# Interface mutations in a minibinder against a DUF4494 protein

The target is a bacterial DUF4494 domain-containing protein, possibly represented here by a single domain. Its modelled binding site spans a helical surface and neighbouring strands, with aromatic and aliphatic side chains bordered by charged ones.

Target sequence: MADWEIKKSLGQCSGTDREFEIGEEFVAALVQTDEGLVRQDFSVDYWNESQPEVYCFWKTRLPDPEEKKKLFIDDAMLMAFFDRLAEETDPEKINFRFVLTLILMRKRKLKYDSCKIDDDGAEVWTLKVTGQDRFGKVVNPHLTEDQIEGLTAQMGQILQADFDETQ

The binder is an 88-residue protein with three helices.

Starting sequence: QSLEFFQIFADFVEDAIKKVEKLSKKAPNDNKFSKKFFKFLYKKPKELVKEAEEGGEEALEEAEEILEIIKDLLLEIISSLLKAIKNQ

Co-folded model of the target and the binder:
Amino acid sequence: MADWEIKKSLGQCSGTDREFEIGEEFVAALVQTDEGLVRQDFSVDYWNESQPEVYCFWKTRLPDPEEKKKLFIDDAMLMAFFDRLAEETDPEKINFRFVLTLILMRKRKLKYDSCKIDDDGAEVWTLKVTGQDRFGKVVNPHLTEDQIEGLTAQMGQILQADFDETQ
Amino acid sequence: QSLEFFQIFADFVEDAIKKVEKLSKKAPNDNKFSKKFFKFLYKKPKELVKEAEEGGEEALEEAEEILEIIKDLLLEIISSLLKAIKNQ
């Protein structure tokens, strides 16, 4: 099967080599080639006339350089990720989940309810999921401030987000 | 340590793929994503994790670069699909 050979958009039509104007809508596509899947961009005019064979396509436009990079990850995706991590036992993933919990509390998607010490001596938080009739449980691994800062930065890089904006 | 974060990153990308698939069913016909595309896409993060687990640091770095490209592509597609649905 073909491998990924995907490049960033060049800002030009792959059919005509014409550069797109600011704000111009165009068709982005993945094209199957002998060397793998390749991204190509087509002007709408070229797309309508040529009907190129593509693997998939979507309409888009060049990023607005004046628009601040927006977080594309919504709170529902973050909550789904929080739920998926519930069964993880790896210490680094437990730490990551705790930091994600702190972020979700700031976003008012989780509300601290209570904590208790379990049979193994671990501090376990119970949090209410905002807007739902359910609770989540999280181990508090007692991270240092430096650890929280480092994990928050790593999480922001993965999610393309700045979680410090509320400060 | 780096491998564990890469595994988390791959899980995030899988969630983004699920979101693209759900949104693509709601979007107007000026966007099209085949079942074959999704079958390929769902397999790719798992393949990259396996390659990173079996290879050394160079394999992990290569897998991270590819997964980052996939993530950026998925986020672009999600943004496009959300705009298309909003304008319906």
């Amino acid at each position: 099967m073909a491998d990924w050979e995907i490049k960033k958009s060049l800002g030009q039509c792959s059919g005509t080599d014409r550069e797109f104007e600011i704000g111009e809508e165009f068709v982005a596509a993945l094209v199957q080639t002998d060397e793998g899947l390749v991204r190509q961009d087509f002007s709408v005019d070229y797309w309508n006339e040529s009907q190129p064979e593509v693997y998939c396509f979507w309409k888009t436009r060049l990023p607005d350089p004046e628009e601040k990079k927006k977080l594309f990850i919504d709170d529902a995706m973050l909550m789904a990720f929080f739920d998926r991590l519930a069964e993880e036992t790896d210490p680094e993933k437990i730490n990551f989940r705790f930091v994600l919990t702190l972020i979700l509390m700031r976003k008012r998607k989780l509300k601290y309810d209570s904590c208790k010490i379990d049979d193994d001596g671990a501090e376990v938080w119970t949090l209410k999921v905002t807007g739902q009739d359910r609770f989540g449980k999280v181990v508090n691994p007692h991270l240092t401030e430096d650890q929280i800062e480092g994990l928050t930065a790593q999480m922001g890089q993965i999610l393309q987000a700045d979680f410090d904006e509320t400060q | 340590q780096s491998l564990e974060f890469f595994q988390i990153f791959a899980d995030f990308v899988e969630d983004a793929i699920k979101k693209v698939e759900k949104l693509s069913k709601k979007a107007p016909n000026d966007n099209k994503f085949s079942k074959k595309f999704f079958k390929f896409l769902y397999k790719k993060p798992k393949e990259l994790v396996k390659e990173a687990e079996e290879g050394g640091e160079e394999a992990l770095e290569e897998a991270e670069e590819i997964l980052e490209i996939i993530k950026d592509l998925l986020l672009e597609i999600i943004s496009s699909l959300l705009k298309a649905i909003k304008n319906q």

All structures and outcomes are computed, with no laboratory measurement behind them. Each round mutates the current lead, initially the starting design, and only mutations that improve on it are carried forward.

## 1. Leu75Phe

Leu75Phe enlarges a residue in the binder's third helix that rests against target Gln160. According to the prediction, the binder becomes no better or worse at holding the target. The ring lies against target Ile73 and Met77 instead, apparently exchanging one contact surface for another of similar value.

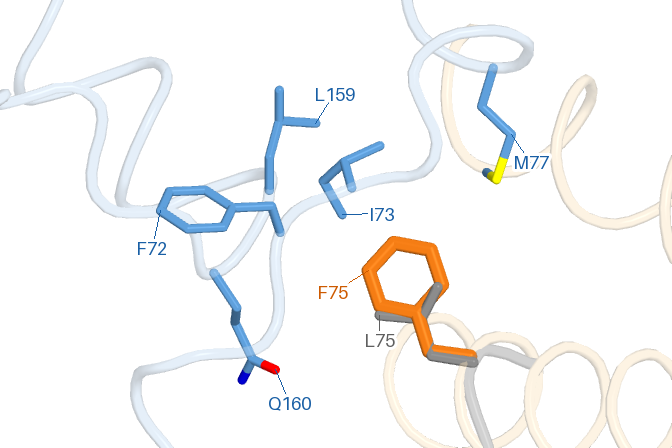
Leu75Phe, with the old side chain in gray, the new one in orange, and target residues including Ile73, Met77 and Gln160 in blue. Only one of the repeated predictions is pictured each time, with dashes for its possible hydrogen bonds; the discussion ignores those that don't recur across predictions.

## 2. Lys36Leu/Ile70Tyr

Binder Lys36 touches target Tyr55 and hydrogen bonds to it through its own backbone, while binder Ile70 meets target Trp4. With Lys36Leu/Ile70Tyr, the design is predicted to bind far more loosely than the current lead. It cannot be placed reliably on the target, so the new contacts are unknown. Crowding of Trp4 by tyrosine is one possibility, but neither mutation is tested alone.

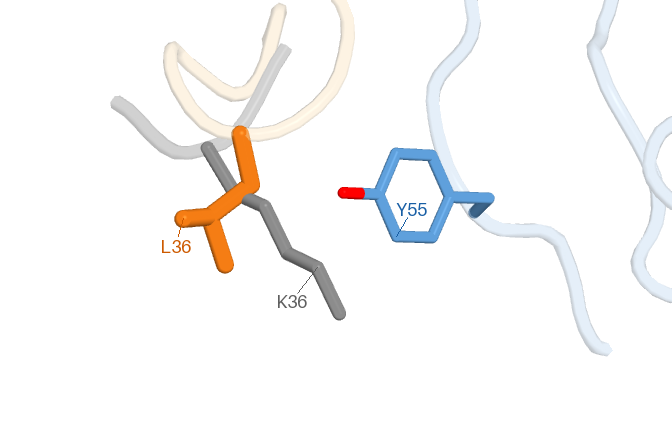
Lys36Leu beside target Tyr55.

## 3. Asn31Val

Asn31Val alters a binder loop residue that contacts target Trp58 and hydrogen bonds to the backbone of target Lys59. For predicted binding, the mutation is neutral. Valine keeps the tryptophan contact but loses the hydrogen bond, which suggests that the bond is dispensable.

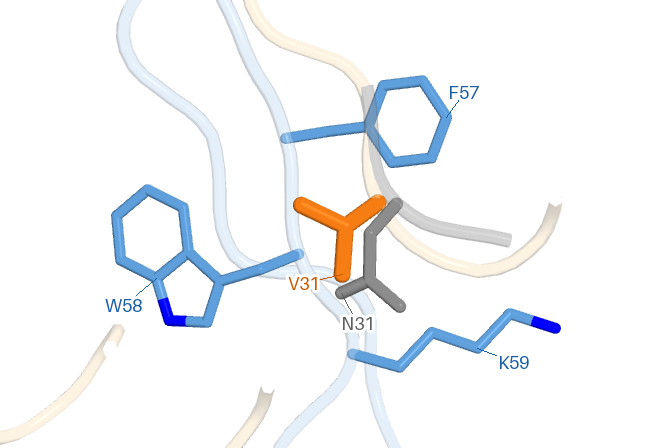
Asn31Val with target Phe57, Trp58 and Lys59.

## 4. Glu4Ser/Glu76Met

Binder Glu4 sits near the target's acidic Asp90 and Glu92. Binder Glu76 forms a salt bridge with target Arg39, and both touches and hydrogen bonds to target Trp58. Under Glu4Ser/Glu76Met, modelled binding suffers.

Serine gains a hydrogen bond to Asp90, but methionine only grazes Arg39, and binder Ser80 loses its bond to the backbone of target Lys59. The lost polar contacts around position 76 are the likelier cause, although the pairing prevents firm attribution.

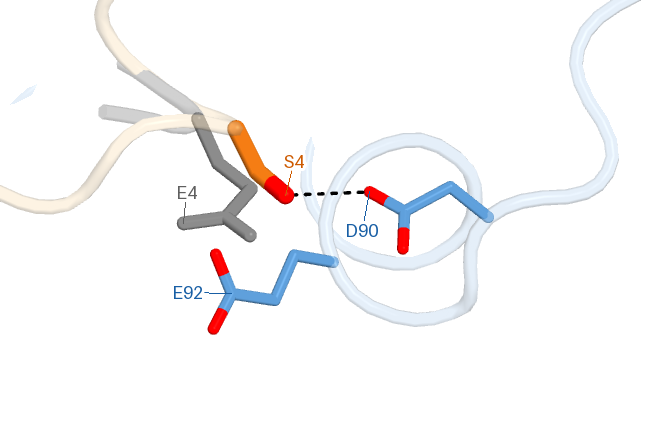
Glu4Ser with target Asp90 and Glu92.

## 5. Ile8Asp/Lys36Asp

Ile8Asp/Lys36Asp changes the binder where isoleucine meets target Phe81, Lys93 and Phe96, and where lysine meets target Tyr55. What follows for computed binding is no net effect. Binder Asp8 gives up the aromatic contacts and forms a salt bridge with Lys93, while binder Asp36 scarcely reaches Tyr55. The new charge pair and added third-helix packing on target Ile73 and Met77 may offset the losses.

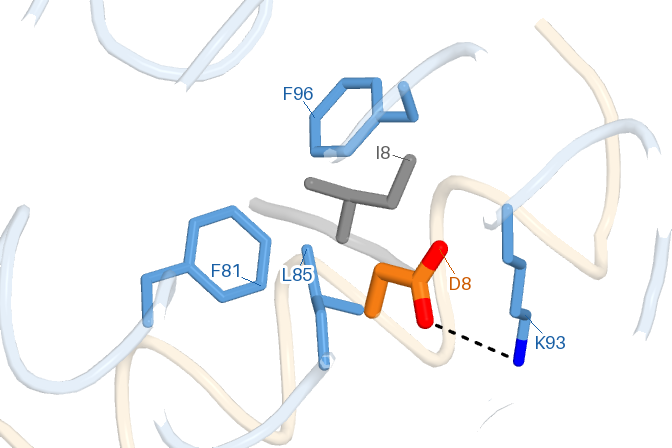
Ile8Asp among target Phe81, Leu85, Lys93 and Phe96.

## 6. Glu14Tyr/Asn31Val

Glu14Tyr/Asn31Val replaces a salt-bridge partner of target Arg84, together with the asparagine beside target Trp58 and Lys59. The prediction has this binder holding the target about as well as the current lead. Tyrosine only brushes Arg84, and valine again rests on Trp58. Since Asn31Val alone is neutral, the bridge seems expendable, perhaps because binder Asp11 and Asp15 also engage that arginine.

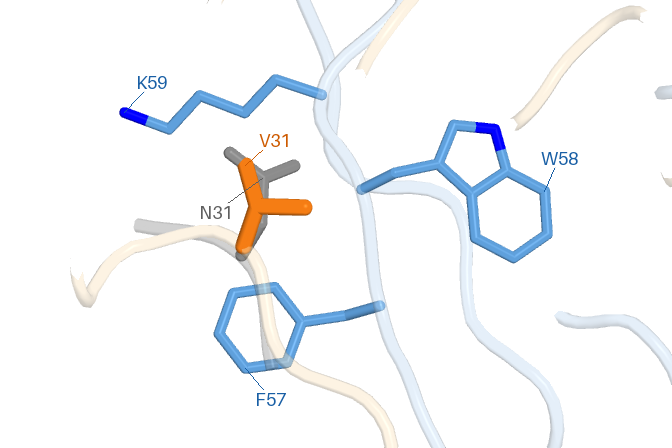
The Asn31Val mutation of this pair, with target Phe57, Trp58 and Lys59.

## 7. Glu4Arg

Glu4Arg reverses a negative binder charge near target Asp90 and Glu92. The resulting design is expected to bind about as tightly as the current lead. Arginine contacts both acids and forms a salt bridge with Asp90, while binder Phe12 loses contact with target Ile158. Charge matching at this position appears insufficient to improve the interface.

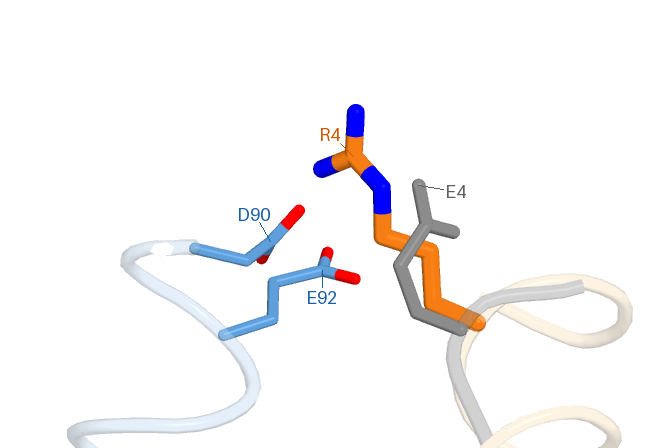
Glu4Arg with target Asp90 and Glu92.

## 8. Asn31Ile

Asn31Ile puts a larger branched side chain in place of the asparagine that meets target Trp58 and the Lys59 backbone. For binding, the change is computed to be neutral. Isoleucine retains the Trp58 contact, and binder Glu76 gains a hydrogen bond to target Thr60. As with valine, extra hydrophobicity here seems to offer little.

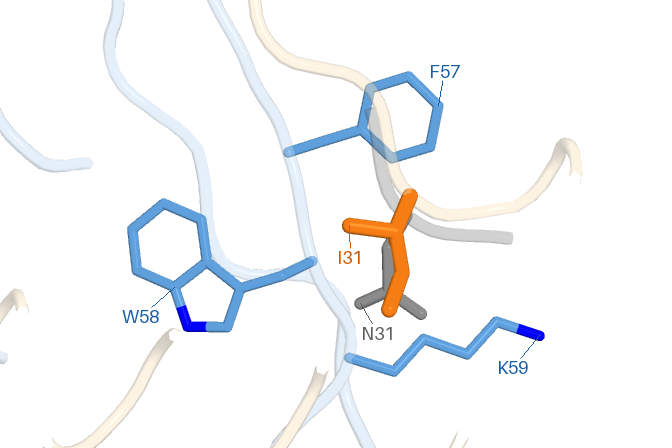
Asn31Ile with target Phe57, Trp58 and Lys59.

## 9. Gln7Asn

Gln7Asn shortens a binder amide that hydrogen bonds to target Lys93. Predicted binding is essentially unaffected. Asparagine hardly reaches the lysine, but binder Asp11 now forms a salt bridge with it, which may compensate.

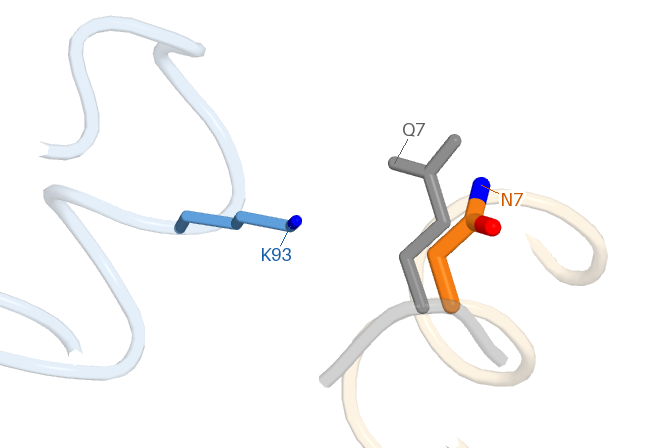
Gln7Asn beside target Lys93.

## 10. Asp15Asn/Glu76Arg

Asp15Asn/Glu76Arg removes binder acids that pair with target Arg84 and Arg39, respectively; the glutamate also bonds to target Trp58. What follows is a large impairment of predicted binding. No dependable arrangement of the complex emerges. Placing arginine opposite Arg39 would plausibly turn attraction into repulsion, although the charge lost near Arg84 may also contribute.

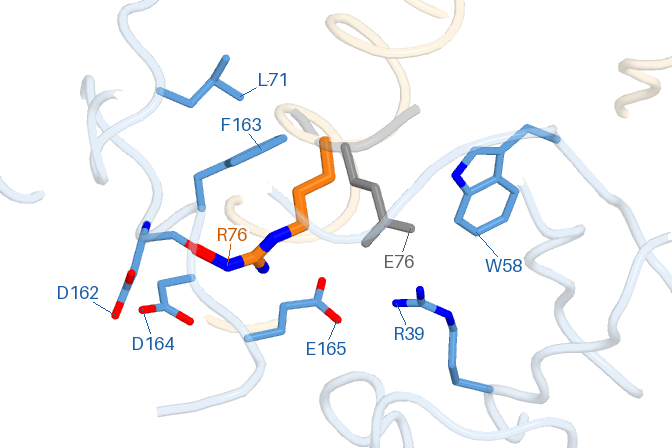
Glu76Arg with target residues including Arg39, Trp58 and Leu71.

## 11. Lys83Glu

Lys83Glu reverses the charge of a residue in the binder's third helix that has no persistent target contact. According to the prediction, it makes the binder better at holding the target. Glutamate forms a salt bridge with target Arg61, suggesting that an acid suits a basic neighbourhood where lysine would be repelled. This variant becomes the current lead.

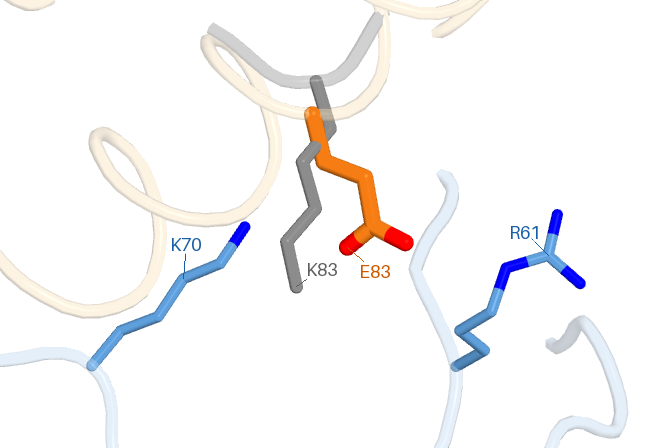
Lys83Glu with target Arg61 and Lys70.

## 12. Asp30Pro/Phe40Lys

Binder Asp30, near target Glu25, shares a backbone hydrogen bond with target Lys59, and binder Phe40 lies against target Trp4. Asp30Pro/Phe40Lys yields a binder predicted to be looser than the current lead.

Proline, which lacks a backbone amide hydrogen, makes no lasting contact. Lysine leaves Trp4 to touch target Tyr55 and hydrogen bond to target Gln32. The loss of backbone pairing, aromatic packing or both could be responsible.

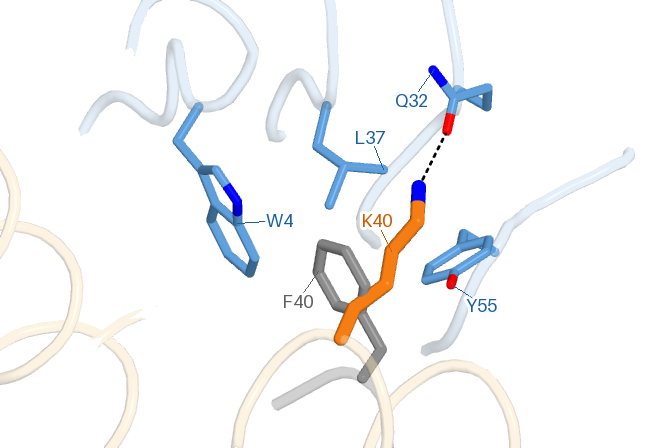
Phe40Lys with target Trp4, Gln32, Leu37 and Tyr55.

## 13. Phe12Met

Phe12Met replaces a binder ring that contacts target Ile73, Met77 and Leu159. For modelled binding, the substitution is neutral. Methionine keeps Leu159 and reaches target Phe81 and Phe96, while binder Asp11 and Glu14 lose their bridges to target Arg84. A flexible nonpolar chain apparently serves this hydrophobic patch about as well as a ring.

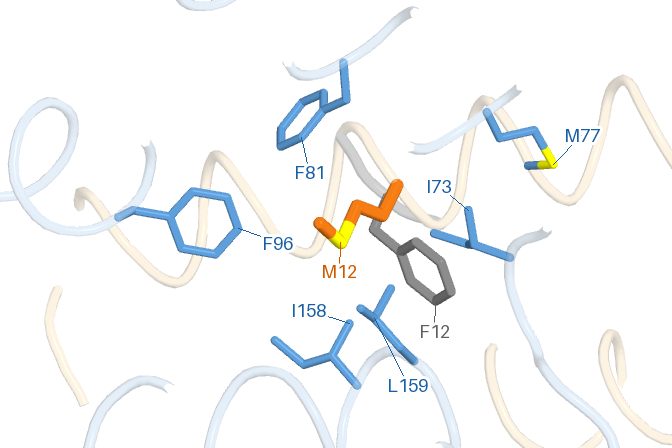
Phe12Met among target residues including Met77, Phe81, Phe96 and Leu159.

## 14. Glu4Thr/Asp15Glu

Binder Glu4 lies against the like-charged target Glu92, and binder Asp15 pairs with target Arg84. With Glu4Thr/Asp15Glu, predicted binding improves.

Threonine contacts target Glu92 and Lys93 without repulsion, and the longer glutamate packs along Arg84 while keeping the salt bridge. Either could help, although the neutral Glu4Arg result suggests that relieving repulsion is not the whole explanation. Both mutations join the current lead.

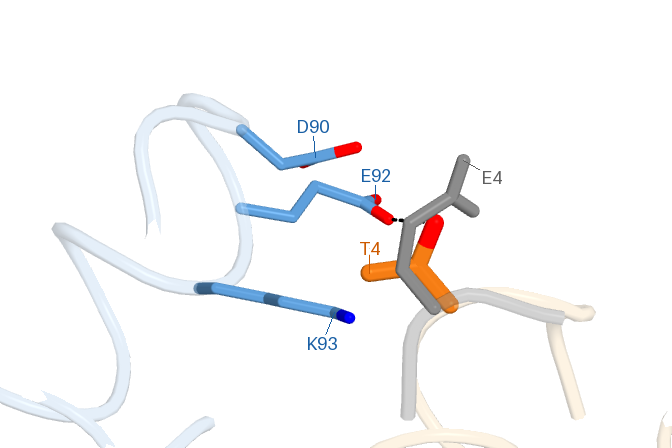
Glu4Thr with target Asp90, Glu92 and Lys93.

## 15. Lys19Arg

Lys19Arg changes a binder residue that forms a salt bridge with target Asp74 and touches target Met77. The computed consequence is enhanced binding. Arginine preserves both interactions, and binder Glu15, Ala16 and Lys71 gain contacts with target Ala80, Met77 and Ile158, respectively. Its longer reach and broad guanidinium group may let the helices settle more closely together. The mutation is carried forward.

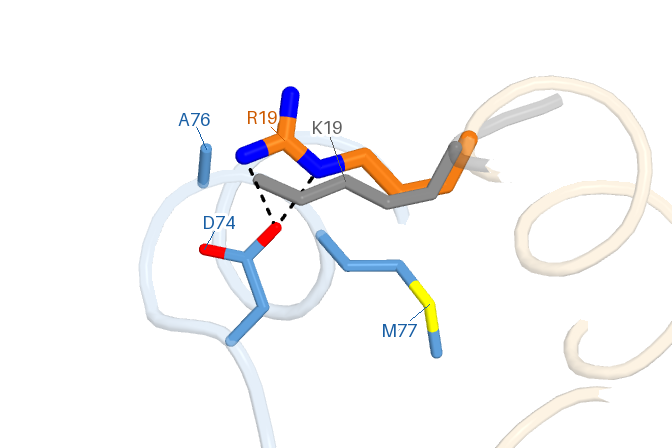
Lys19Arg with target Asp74, Ala76 and Met77.

## 16. Pro45Arg

Pro45Arg replaces a proline in the binder's second helix that makes no consistent target contact. The predicted hold on the target is no better or worse. Arginine brings its positive charge toward target Arg84, and contacts elsewhere are both gained and lost, perhaps cancelling out. The current lead keeps its proline.

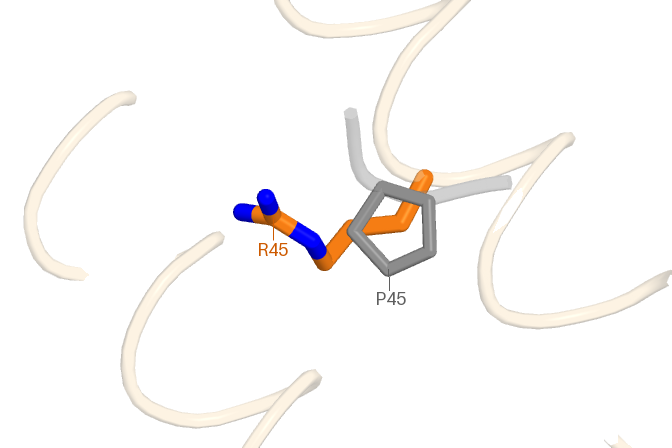
Pro45Arg, with no target residue near enough to be drawn.

## 17. Gln7Trp/Ile8Trp

Binder Gln7 hydrogen bonds to target Lys93, and binder Ile8 sits among target Phe81, Lys93 and Phe96. Gln7Trp/Ile8Trp gives a design expected to bind more loosely than the current lead.

Binder Trp7 touches Lys93 without the hydrogen bond, while binder Trp8 reaches further, to target Leu85, Met155, Ile158 and Leu159. Binder Lys71, however, loses its contacts with target Gln157 and Gln160. The added bulk may disturb neighbouring interactions, but neither tryptophan can be singled out, and the pair is not retained.

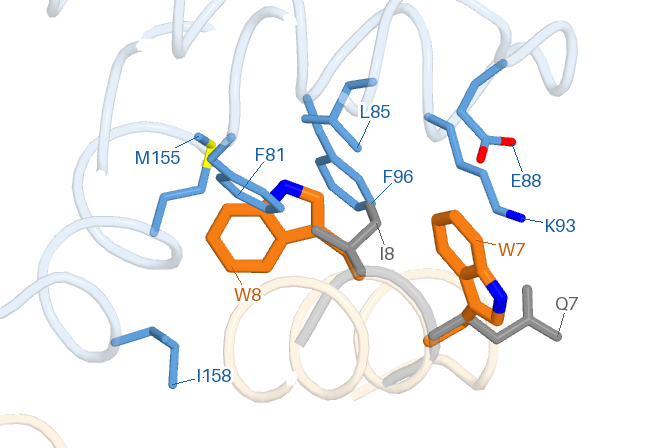
Gln7Trp/Ile8Trp with target residues including Phe81, Leu85, Lys93 and Phe96.

## The final design and the target's preferences

The best design comes from round 15 and carries Glu4Thr/Asp15Glu/Lys19Arg/Lys83Glu. It is predicted to bind far better than the starting design, with a confidently modelled interface.

Final sequence: QSLTFFQIFADFVEEAIKRVEKLSKKAPNDNKFSKKFFKFLYKKPKELVKEAEEGGEEALEEAEEILEIIKDLLLEIISSLLEAIKNQ

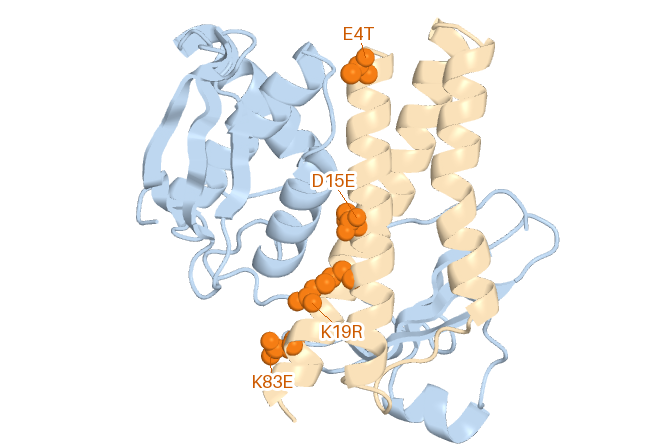
The final complex, with the target in pale blue, the binder in pale orange and side chains that differ from the start as orange spheres.

The predictions favor a hydrophobic centre bordered by complementary charges. Binder Phe5, Ile8, Phe9 and Phe12 cover the target's helical patch around Phe81, Phe96 and Ile158. Binder Phe33, Phe37, Leu73 and Ile77 meet the strands around target Cys56 and Trp58, and binder Phe40, Leu41 and Ile70 surround target Trp4.

At the border, the favored binder has arginine at 19 facing target Asp74, glutamate at 76 facing target Arg39, and glutamate at 15 facing target Arg84, the last tested together with threonine at 4. Glutamate is also preferred at 83, although its bridge to target Arg61 is not evident in the final model. Binder position 31 tolerates valine or isoleucine, 12 methionine and 75 phenylalanine, all without predicted gain.

The cautions all rest on paired mutations. The predictions disfavor binders that lose the acid at 76, combine proline at 30 with lysine at 40, combine leucine at 36 with tyrosine at 70, or place tryptophans at both 7 and 8.